The target was an anti-sigma factor antagonist from Bacteroidota, possibly a single domain of the protein. Its binding site lay mainly along an acidic helical stretch near the C-terminus, and the binder was an antibody Fv. All structures and effects on binding described here were computed, not measured in a laboratory.

Target sequence: MKYELEEQDKYTIITLKQEKVDSSIAPDIKSKLVKMHAEGVGNLVIDLADVKYMDSSGLSALLVGNRLFTEDGGDFILCNISDHVMKLINISQLDKVLSIVQNKEEAVDLVYMNELEREFKKENPDGE

Starting Fv: VH: QVQLVQSGAEVKKPGSSVKVSCKASGGTFSSLIISWVRQAPGQGLEWMGSIDLLKGETNYAQKFQGRVTITADESTSTAYMELSSLRSEDTAVYYCARLLIIVPYHWGQGTLVTVSS VL: DIQMTQSPSSVSASVGDRVTITCRASQGVRSWLNWYQQKPGKAPKLLIYAASRLLSGVPSRFSGSGSGTDFTLTISSLQPEDFATYYCQQFYSSYTFGQGTKVEIK

Here is the predicted structure of the unmutated complex.
């Protein structure tokens, strides 16, 4: 599977260089997500700008990544989602589970703003 | 690309009501909080209230409590702000803004509401 | 409500100057403060959030500092495109804006 990485202090961006994300590459995507988490990536942005089509296998791989990163208190953020892929997410009711923003810049801002919200919540631990 | 598109300019008489719409289009997000901010001519910005489009939960600034009603249509990703009992001092540009978490991040183009006899 | 007071009300400066705008809250807001830029006829644009965090894509000549009640926006080397009105805004309790500071380029 083809991808590009941008590694930064507080986050990593993986750009999938695949037009289709289906059962032919979903296992490779899942393996990469598990590996990045095991190597210490805490906050991950998935840039889907080149992805035109996705099926349930691709979605399942992203859900595995979402659980892996968010259960450790990190972020898992999708950006640059096509209308087709967004429709699949909505039909699957995963729009309520996945963190989705417009573009990479907003995703990076969301990483920092989520950190801000966590700091704010420390002032009210009773609510948790 | 996410865009917030507001309804057009309005001219209203004192004592009437105005309802401004704000539609989020382009890259759609499942969880949207829309805030309303106004700006009278030559004046600063004034927060009015907000709504979570998914949950329908609202928060209102104390100054506008009782005169402002903010509603939403989740199916069209549209928020509405209705201001009643209009006075001349309500003449302003009304902005909607999408919050990223708790910070206004994307802004609509603004809607001029003019209140005059 | 928490009142936000900006100073100065306006500043006239030359390209390349350092410009400093201050914002004072009537009570402590910790670091929960934003800075916005607004050009005539346009919606506000977020520059800085949480007192000192620069938004992606905002030029590095902009910086913010402060906590509690006293906050500062600094433009290290003023550019012609920085002609605008600047607003602080607390989000500790509700949302309250300062009255604005107009920056004019000579």
């Amino acid at each position: 599977m083809k991808y590009e990485l941008e590694e930064q202090d507080k986050y990593t961006i993986i750009t999938l260089k695949q037009e289709k994300v289906d059962s032919s590459i979903a296992p490779d995507i899942k393996s990469k997500l598990v590996k990045m988490h095991a190597e210490g990536v805490g906050n991950l942005v998935i840039d889907l700008a080149d992805v035109k089509y996705m099926d349930s296998s691709g979605l399942s791989a992203l859900l595995v990544g979402n659980r892996l990163f968010t259960e450790d208190g990190g972020d898992f953020i999708l950006c640059n989602i096509s209308d087709h892929v967004m429709k699949l997410i909505n039909i699957s009711q995963l729009d309520k589970v996945l963190s989705i923003v417009q573009n990479k810049e907003e995703a990076v801002d969301l990483v920092y703003m989520n950190e801000l919200e966590r700091e704010f919540k420390k002032e009210n631990p009773d609510g948790e | 690309q996410v865009q917030l598109v507001q309804s057009g300019a309005e001219v209203k008489k004192p004592g009437s009501s105005v309802k401004v719409s704000c539609k989020a289009s382009g890259g759609t997000f499942s969880s949207l909080i829309i805030s309303w901010v106004r700006q009278a001519p030559g004046q600063g910005l004034e927060w009015m209230g907000s709504i979570d489009l998914l949950k329908g939960e609202t928060n209102y600034a104390q100054k506008f409590q009782g005169r402002v009603t903010i509603t939403a249509d989740e199916s069209t990703s549209t928020a509405y702000m209705e201001l009643s009992s209009l006075r001349s001092e309500d003449t302003a540009v009304y902005y909607c803004a999408r919050l990223l978490i708790i910070v206004p991040y994307h802004w609509g183009q603004g809607t001029l509401v003019t209140v005059s006899s | 409500d928490i009142q936000m007071t900006q100073s100065p009300s306006s500043v006239s400066a030359s390209v390349g100057d350092r410009v400093t705008i201050t914002c004072r809250a009537s009570q402590g807001v910790r670091s929960w403060l934003n800075w916005y830029q607004q050009k005539p006829g346009k919606a506000p644009k977020l520059l800085i959030y949480a007192a000192s965090r620069l938004l992606s894509g905002v030029p590095s000549r902009f910086s913010g500092s402060g906590s509690g009640t006293d906050f500062t926006l600094t433009i290290s080397s003023l550019q012609p495109e920085d002609f605008a009105t600047y607003y602080c805004q607390q989000f500790y309790s509700s949302y309250t804006f300062g009255q604005g500071t107009k920056v004019e380029i000579k």

Binder residues are marked VH or VL and numbered sequentially along each chain; unmarked residues belong to the target. In the starting Fv, the first baseline, CDR-H3 and the light chain loops lay against Leu110, Met113, Leu116 and Phe120, while arginines paired with surrounding glutamates.

The first design changed VH Lys55 to Arg and VL Ala50 to Arg, and was less likely to bind, by the model. VH position 55, in CDR-H2, made no steady contact with either side chain. In CDR-L2, VL Arg50 kept the alanine's contact with Leu116 and added a salt bridge to Glu119, while VL Arg53 came to rest on Tyr112. These added contacts did not explain the loss, and the baseline stood.

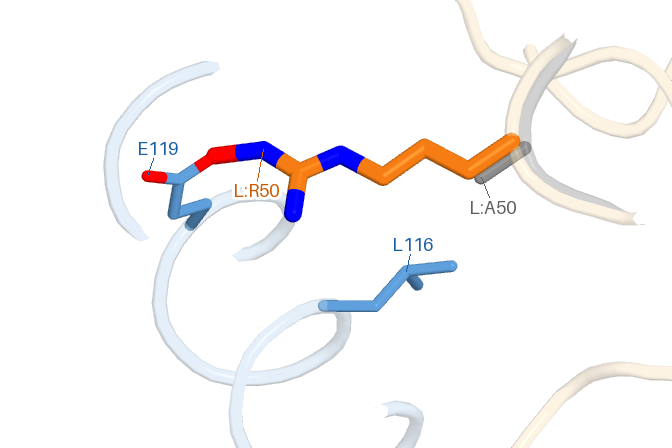
VL Ala50 to Arg beside Leu116 and Glu119, with the old side chain in gray, the new one in orange and target residues in blue. In every panel, a dashed line is a polar contact in that particular model; the text follows the consensus of the predictions, so the two can differ.

Changing VH Arg98 to Pro and VL Arg53 to Leu brought a large predicted loss. VH Arg98, at the base of CDR-H3, had formed a salt bridge with Glu106, and VL Arg53 had paired with both Glu115 and Glu119. Without them, the model could not place the Fv reliably. Removing two positive charges facing an acidic surface was a plausible cause, though proline might also have distorted the loop.

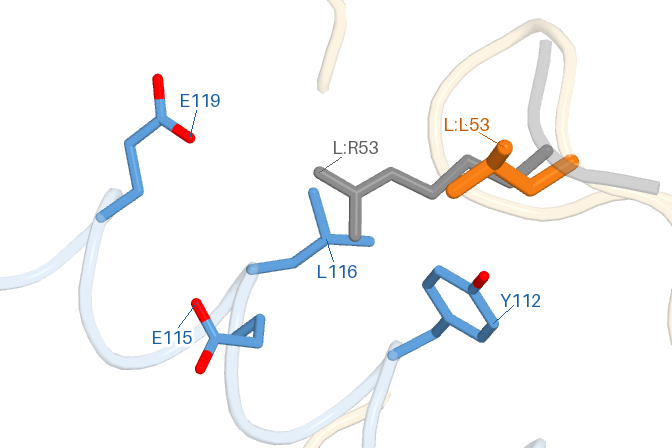
VL Arg53 to Leu, with Tyr112, Glu115, Leu116 and Glu119.

The next design combined VL Arg30 to Ser with VL Arg53 to Leu, and was predicted to be very harmful. VL Arg30, in CDR-L1, had packed against Glu123 and formed a salt bridge with it. Serine is short and neither replacement is charged, so the light chain probably lost its hold on three glutamates at once. No dependable pose emerged.

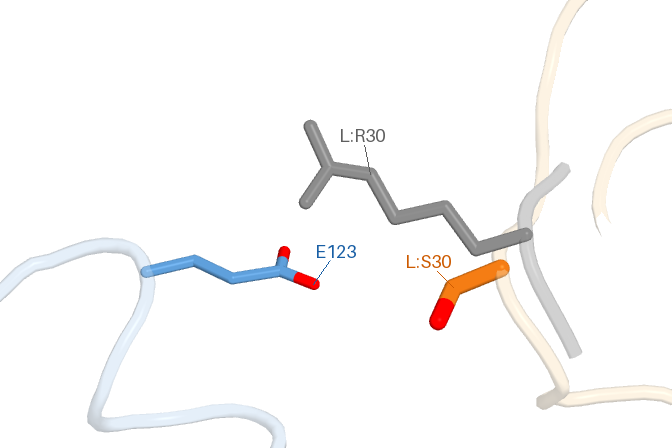
VL Arg30 to Ser near Glu123, with the variant overlaid on the baseline pose.

With VL Arg30 to Ser, VL Trp32 to Tyr and VL Arg53 to Asn, the Fv was far less likely to bind, by the model, and its position was uncertain. Polar but neutral side chains could not reproduce the salt bridges, and tyrosine offered a smaller ring than the indole that had covered Leu116, Glu119 and Phe120. The starting Fv remained the baseline.

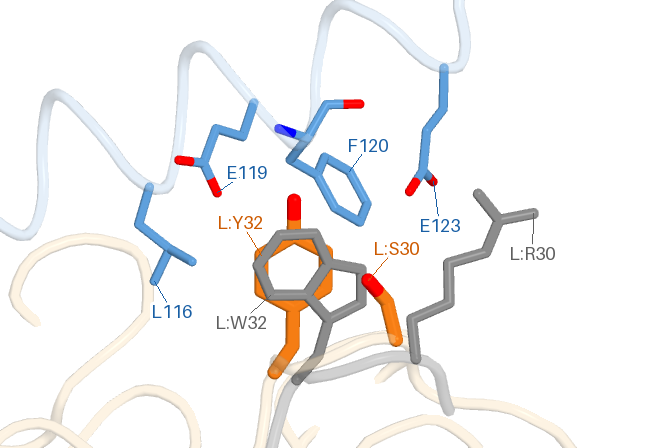
VL Trp32 to Tyr and VL Arg30 to Ser, overlaid on the baseline pose, with Leu116, Glu119, Phe120 and Glu123.

VH Gly26 to Arg, VH Ile102 to Leu and VL Ala50 to Arg together gave a predicted gain. In CDR-H3, VH Ile102 had lacked any steady contact, but leucine, which branches farther from the backbone, reached Leu116 and Phe120. VH Arg26, in CDR-H1, only grazed Asp83. VL Arg50 packed against Leu116 and Glu119, and VL Arg53 again met Tyr112. Since VL Arg50 had also appeared in a losing design, the new hydrophobic packing was an appealing explanation, though it was not isolated. All three edits entered the baseline.

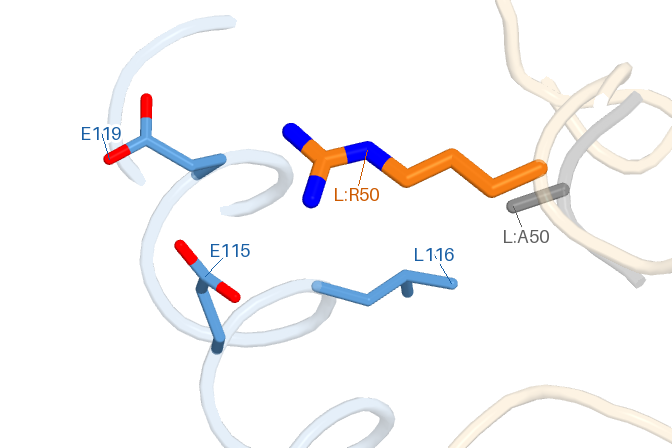
VL Ala50 to Arg, with Glu115, Leu116 and Glu119.

Changing VH Thr28 to Tyr and VH Ile101 to Asn was predicted to be harmful. VH Tyr28 reached Gln102 from CDR-H1, where threonine had merely brushed Asp95 and Ile100. In CDR-H3, VH Asn101 gave up the isoleucine's contact with Leu110 but formed hydrogen bonds to Asn114, Glu117 and the Met113 backbone. The pose shifted, however, separating VH Leu100 from Asp109, VH Leu102 from Phe120 and VL Arg30 from Glu123. The new bonds apparently did not repay the lost packing, and neither edit was kept.

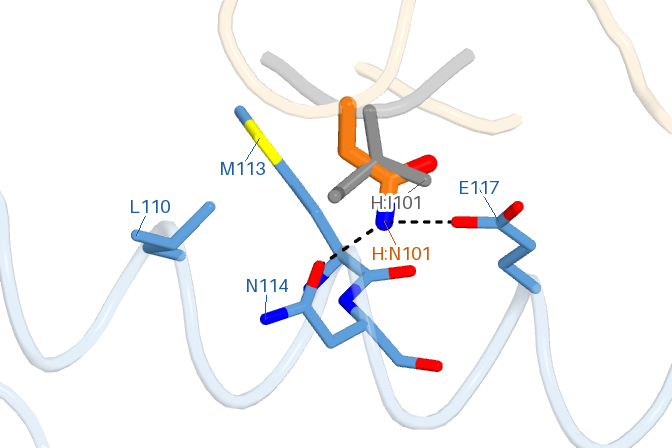
VH Ile101 to Asn among Leu110, Met113, Asn114 and Glu117.

A large predicted loss followed VH Leu100 to Ala, VH Tyr105 to Glu and VL Tyr49 to Ile. All three original residues had touched Met113. VH Leu100 had also covered Asp109 and Leu110, VH Tyr105 had hydrogen-bonded to Asp109, and the framework residue VL Tyr49 had lain against Tyr112 and Leu116. The model found no convincing arrangement, probably because the edits thinned this central packing and set a carboxylate beside Glu106 and Asp109.

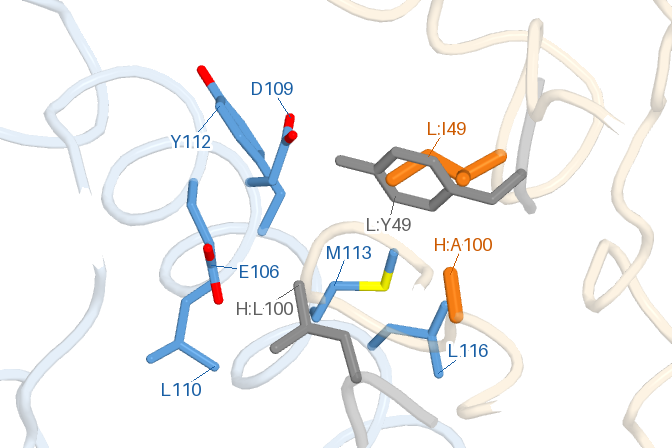
VL Tyr49 to Ile and VH Leu100 to Ala, overlaid on the baseline pose, with Asp109, Leu110, Tyr112, Met113 and Leu116.

VH Arg98 to Tyr, VH Tyr105 to Arg and VL Trp32 to Lys made binding much less likely, by the model, leaving no reliable pose. The edits removed the arginine paired with Glu106, the ring against Met113, and an indole that both covered Leu116 and Phe120 and hydrogen-bonded to Glu123. The Fv had become more positive overall, which suggested that charge could not stand in for aromatic packing.

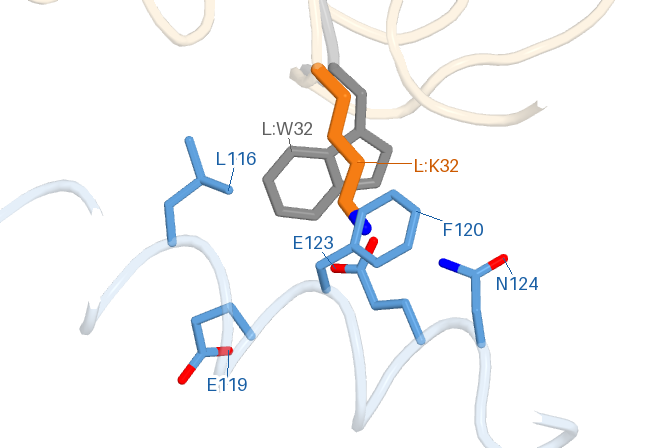
VL Trp32 to Lys, overlaid on the baseline pose, with Leu116, Glu119, Phe120 and Glu123.

The pair VH Thr28 to Asn and VH Ile101 to Leu was predicted to be strongly harmful, and the Fv could not be placed with confidence. VH Thr28 had hardly met the target, whereas VH Ile101 had packed on Leu110, Met113 and Glu117. Leucine preserves size and hydrophobicity, so the contacts offered little explanation. Branching next to the backbone may have mattered, but both edits removed it. The baseline was unchanged.

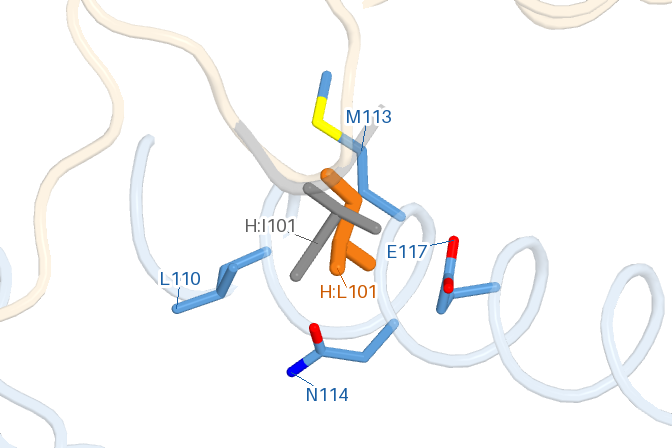
VH Ile101 to Leu, with Leu110, Met113, Asn114 and Glu117.

VH Thr28 to Ile with VH Leu100 to Met was predicted to be helpful. VH Ile28 turned a glancing contact with Ile100 into hydrophobic packing, and the flexible VH Met100 retained Asp109, Leu110 and Met113. Glu106 lost its salt bridge to VH Arg98 and gained a hydrogen bond from VH His106, so that bridge appeared dispensable here. Both edits were carried forward, their separate contributions unknown.

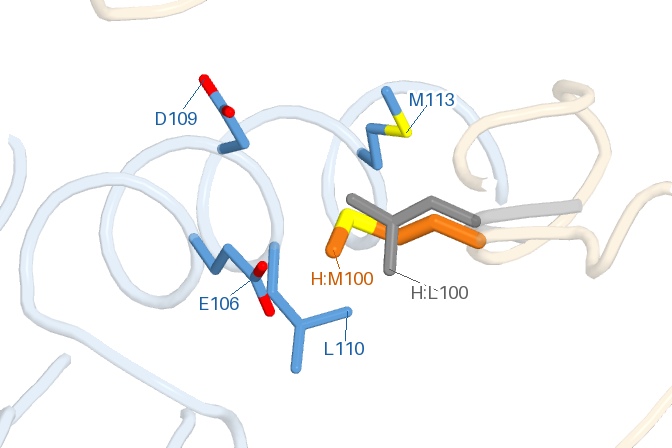
VH Leu100 to Met beside Glu106, Asp109, Leu110 and Met113.

After VH Ile101 to Val and VL Tyr92 to Asn, the Fv was more likely to bind, by the model. Valine, branched like isoleucine but shorter, kept Met113 and Glu117 and released Leu110, while VH Met100 extended its packing to Glu106. In CDR-L3, VL Tyr92 had skimmed Phe120 and Asn124; asparagine skimmed only Phe120. A salt bridge between VH Glu74 and Lys96 disappeared. The contacts did not clearly account for the gain, but this design became the baseline.

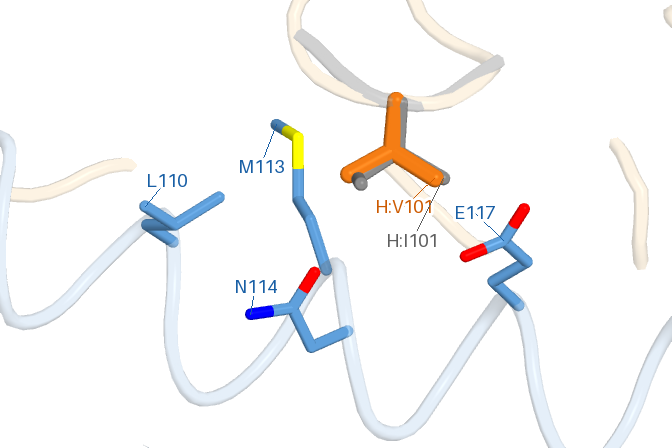
VH Ile101 to Val, with Leu110, Met113, Asn114 and Glu117.

Restoring VL Arg50 to Ala and VL Asn92 to Tyr, along with changing VL Arg53 to Asn, produced a predicted loss. VL Ala50 kept Leu116 but no longer reached Glu119, VL Asn53 left Tyr112 and scarcely met Leu116, and VL Tyr92 stayed peripheral. VL Tyr49 also lost Tyr112 and VL Phe91 lost Leu116, although the VH Glu74 bridge returned. The long arginines may have supported neighboring packing as well as supplying charge, and the baseline retained them.

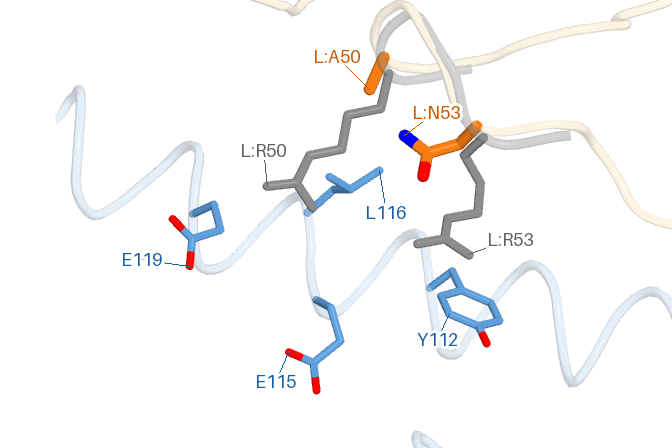
VL Arg50 to Ala and VL Arg53 to Asn, with Tyr112, Glu115, Leu116 and Glu119.

VH Gly27 to Tyr with VL Ser94 to Gly was predicted to be harmless, without benefit. Where glycine had grazed Ile100, VH Tyr27 packed on Gln102 and hydrogen-bonded to it, and VH Glu74 regained Lys96. VL position 94 made no steady contact before or after. The edits were not adopted.

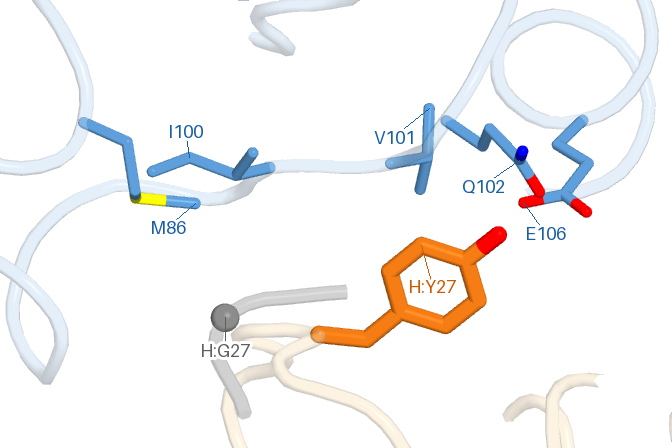
VH Gly27 to Tyr near Ile100, Val101 and Gln102.

Pairing VH Gly27 to Tyr with VL Val29 to Ile left predicted binding about the same. Here the tyrosine lay against Met86 and Gln102, and neither side chain at VL position 29 engaged the target. Extra contact at this edge of the site seemed to add little, and the baseline stood.

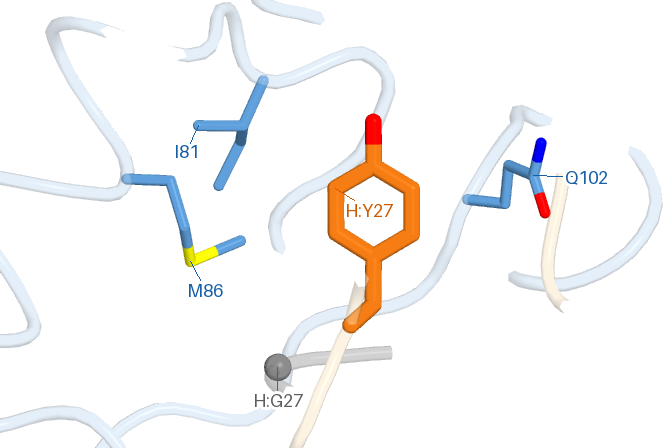
VH Gly27 to Tyr, with Ile81, Met86 and Gln102.

The best design therefore carried VH Arg26, Ile28, Met100, Val101 and Leu102, with VL Arg50 and Asn92. It was far more likely to bind than the starting Fv, by the model, and its interface was predicted with confidence.

Final Fv: VH: QVQLVQSGAEVKKPGSSVKVSCKASRGIFSSLIISWVRQAPGQGLEWMGSIDLLKGETNYAQKFQGRVTITADESTSTAYMELSSLRSEDTAVYYCARLMVLVPYHWGQGTLVTVSS VL: DIQMTQSPSSVSASVGDRVTITCRASQGVRSWLNWYQQKPGKAPKLLIYRASRLLSGVPSRFSGSGSGTDFTLTISSLQPEDFATYYCQQFNSSYTFGQGTKVEIK

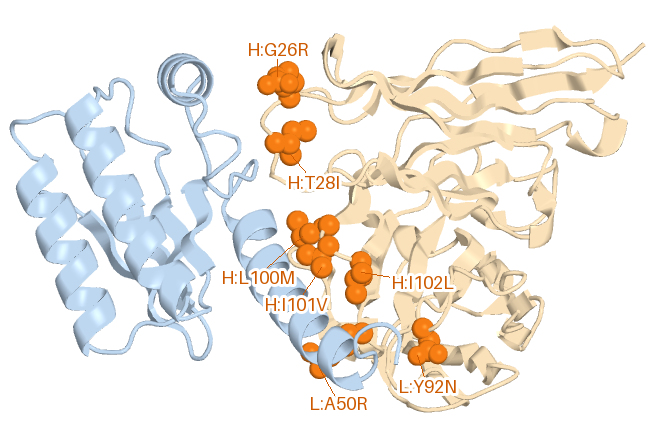
The final complex, with the target in pale blue, the binder in pale orange and side chains differing from the start as orange spheres.

The predictions favored close hydrophobic packing along the target's helical face, though no edit was tested alone. Around Met113, they favored methionine or leucine at VH 100, valine or isoleucine at VH 101, and tyrosines at VH 105 and VL 49. VL Trp32, VL Phe91 and VH Leu102 covered the region of Leu116 and Phe120. At the acidic margins, the favored residues were arginines at VL 30, 50 and 53, with VH Tyr105 and VL Ser56 hydrogen-bonding to Asp109, and VH His106 to Glu106. The combinations to avoid, by the model, were those that stripped away several arginines, replaced the central aromatics with smaller or charged side chains, or put asparagine or leucine at VH 101 alongside tyrosine or asparagine at VH 28.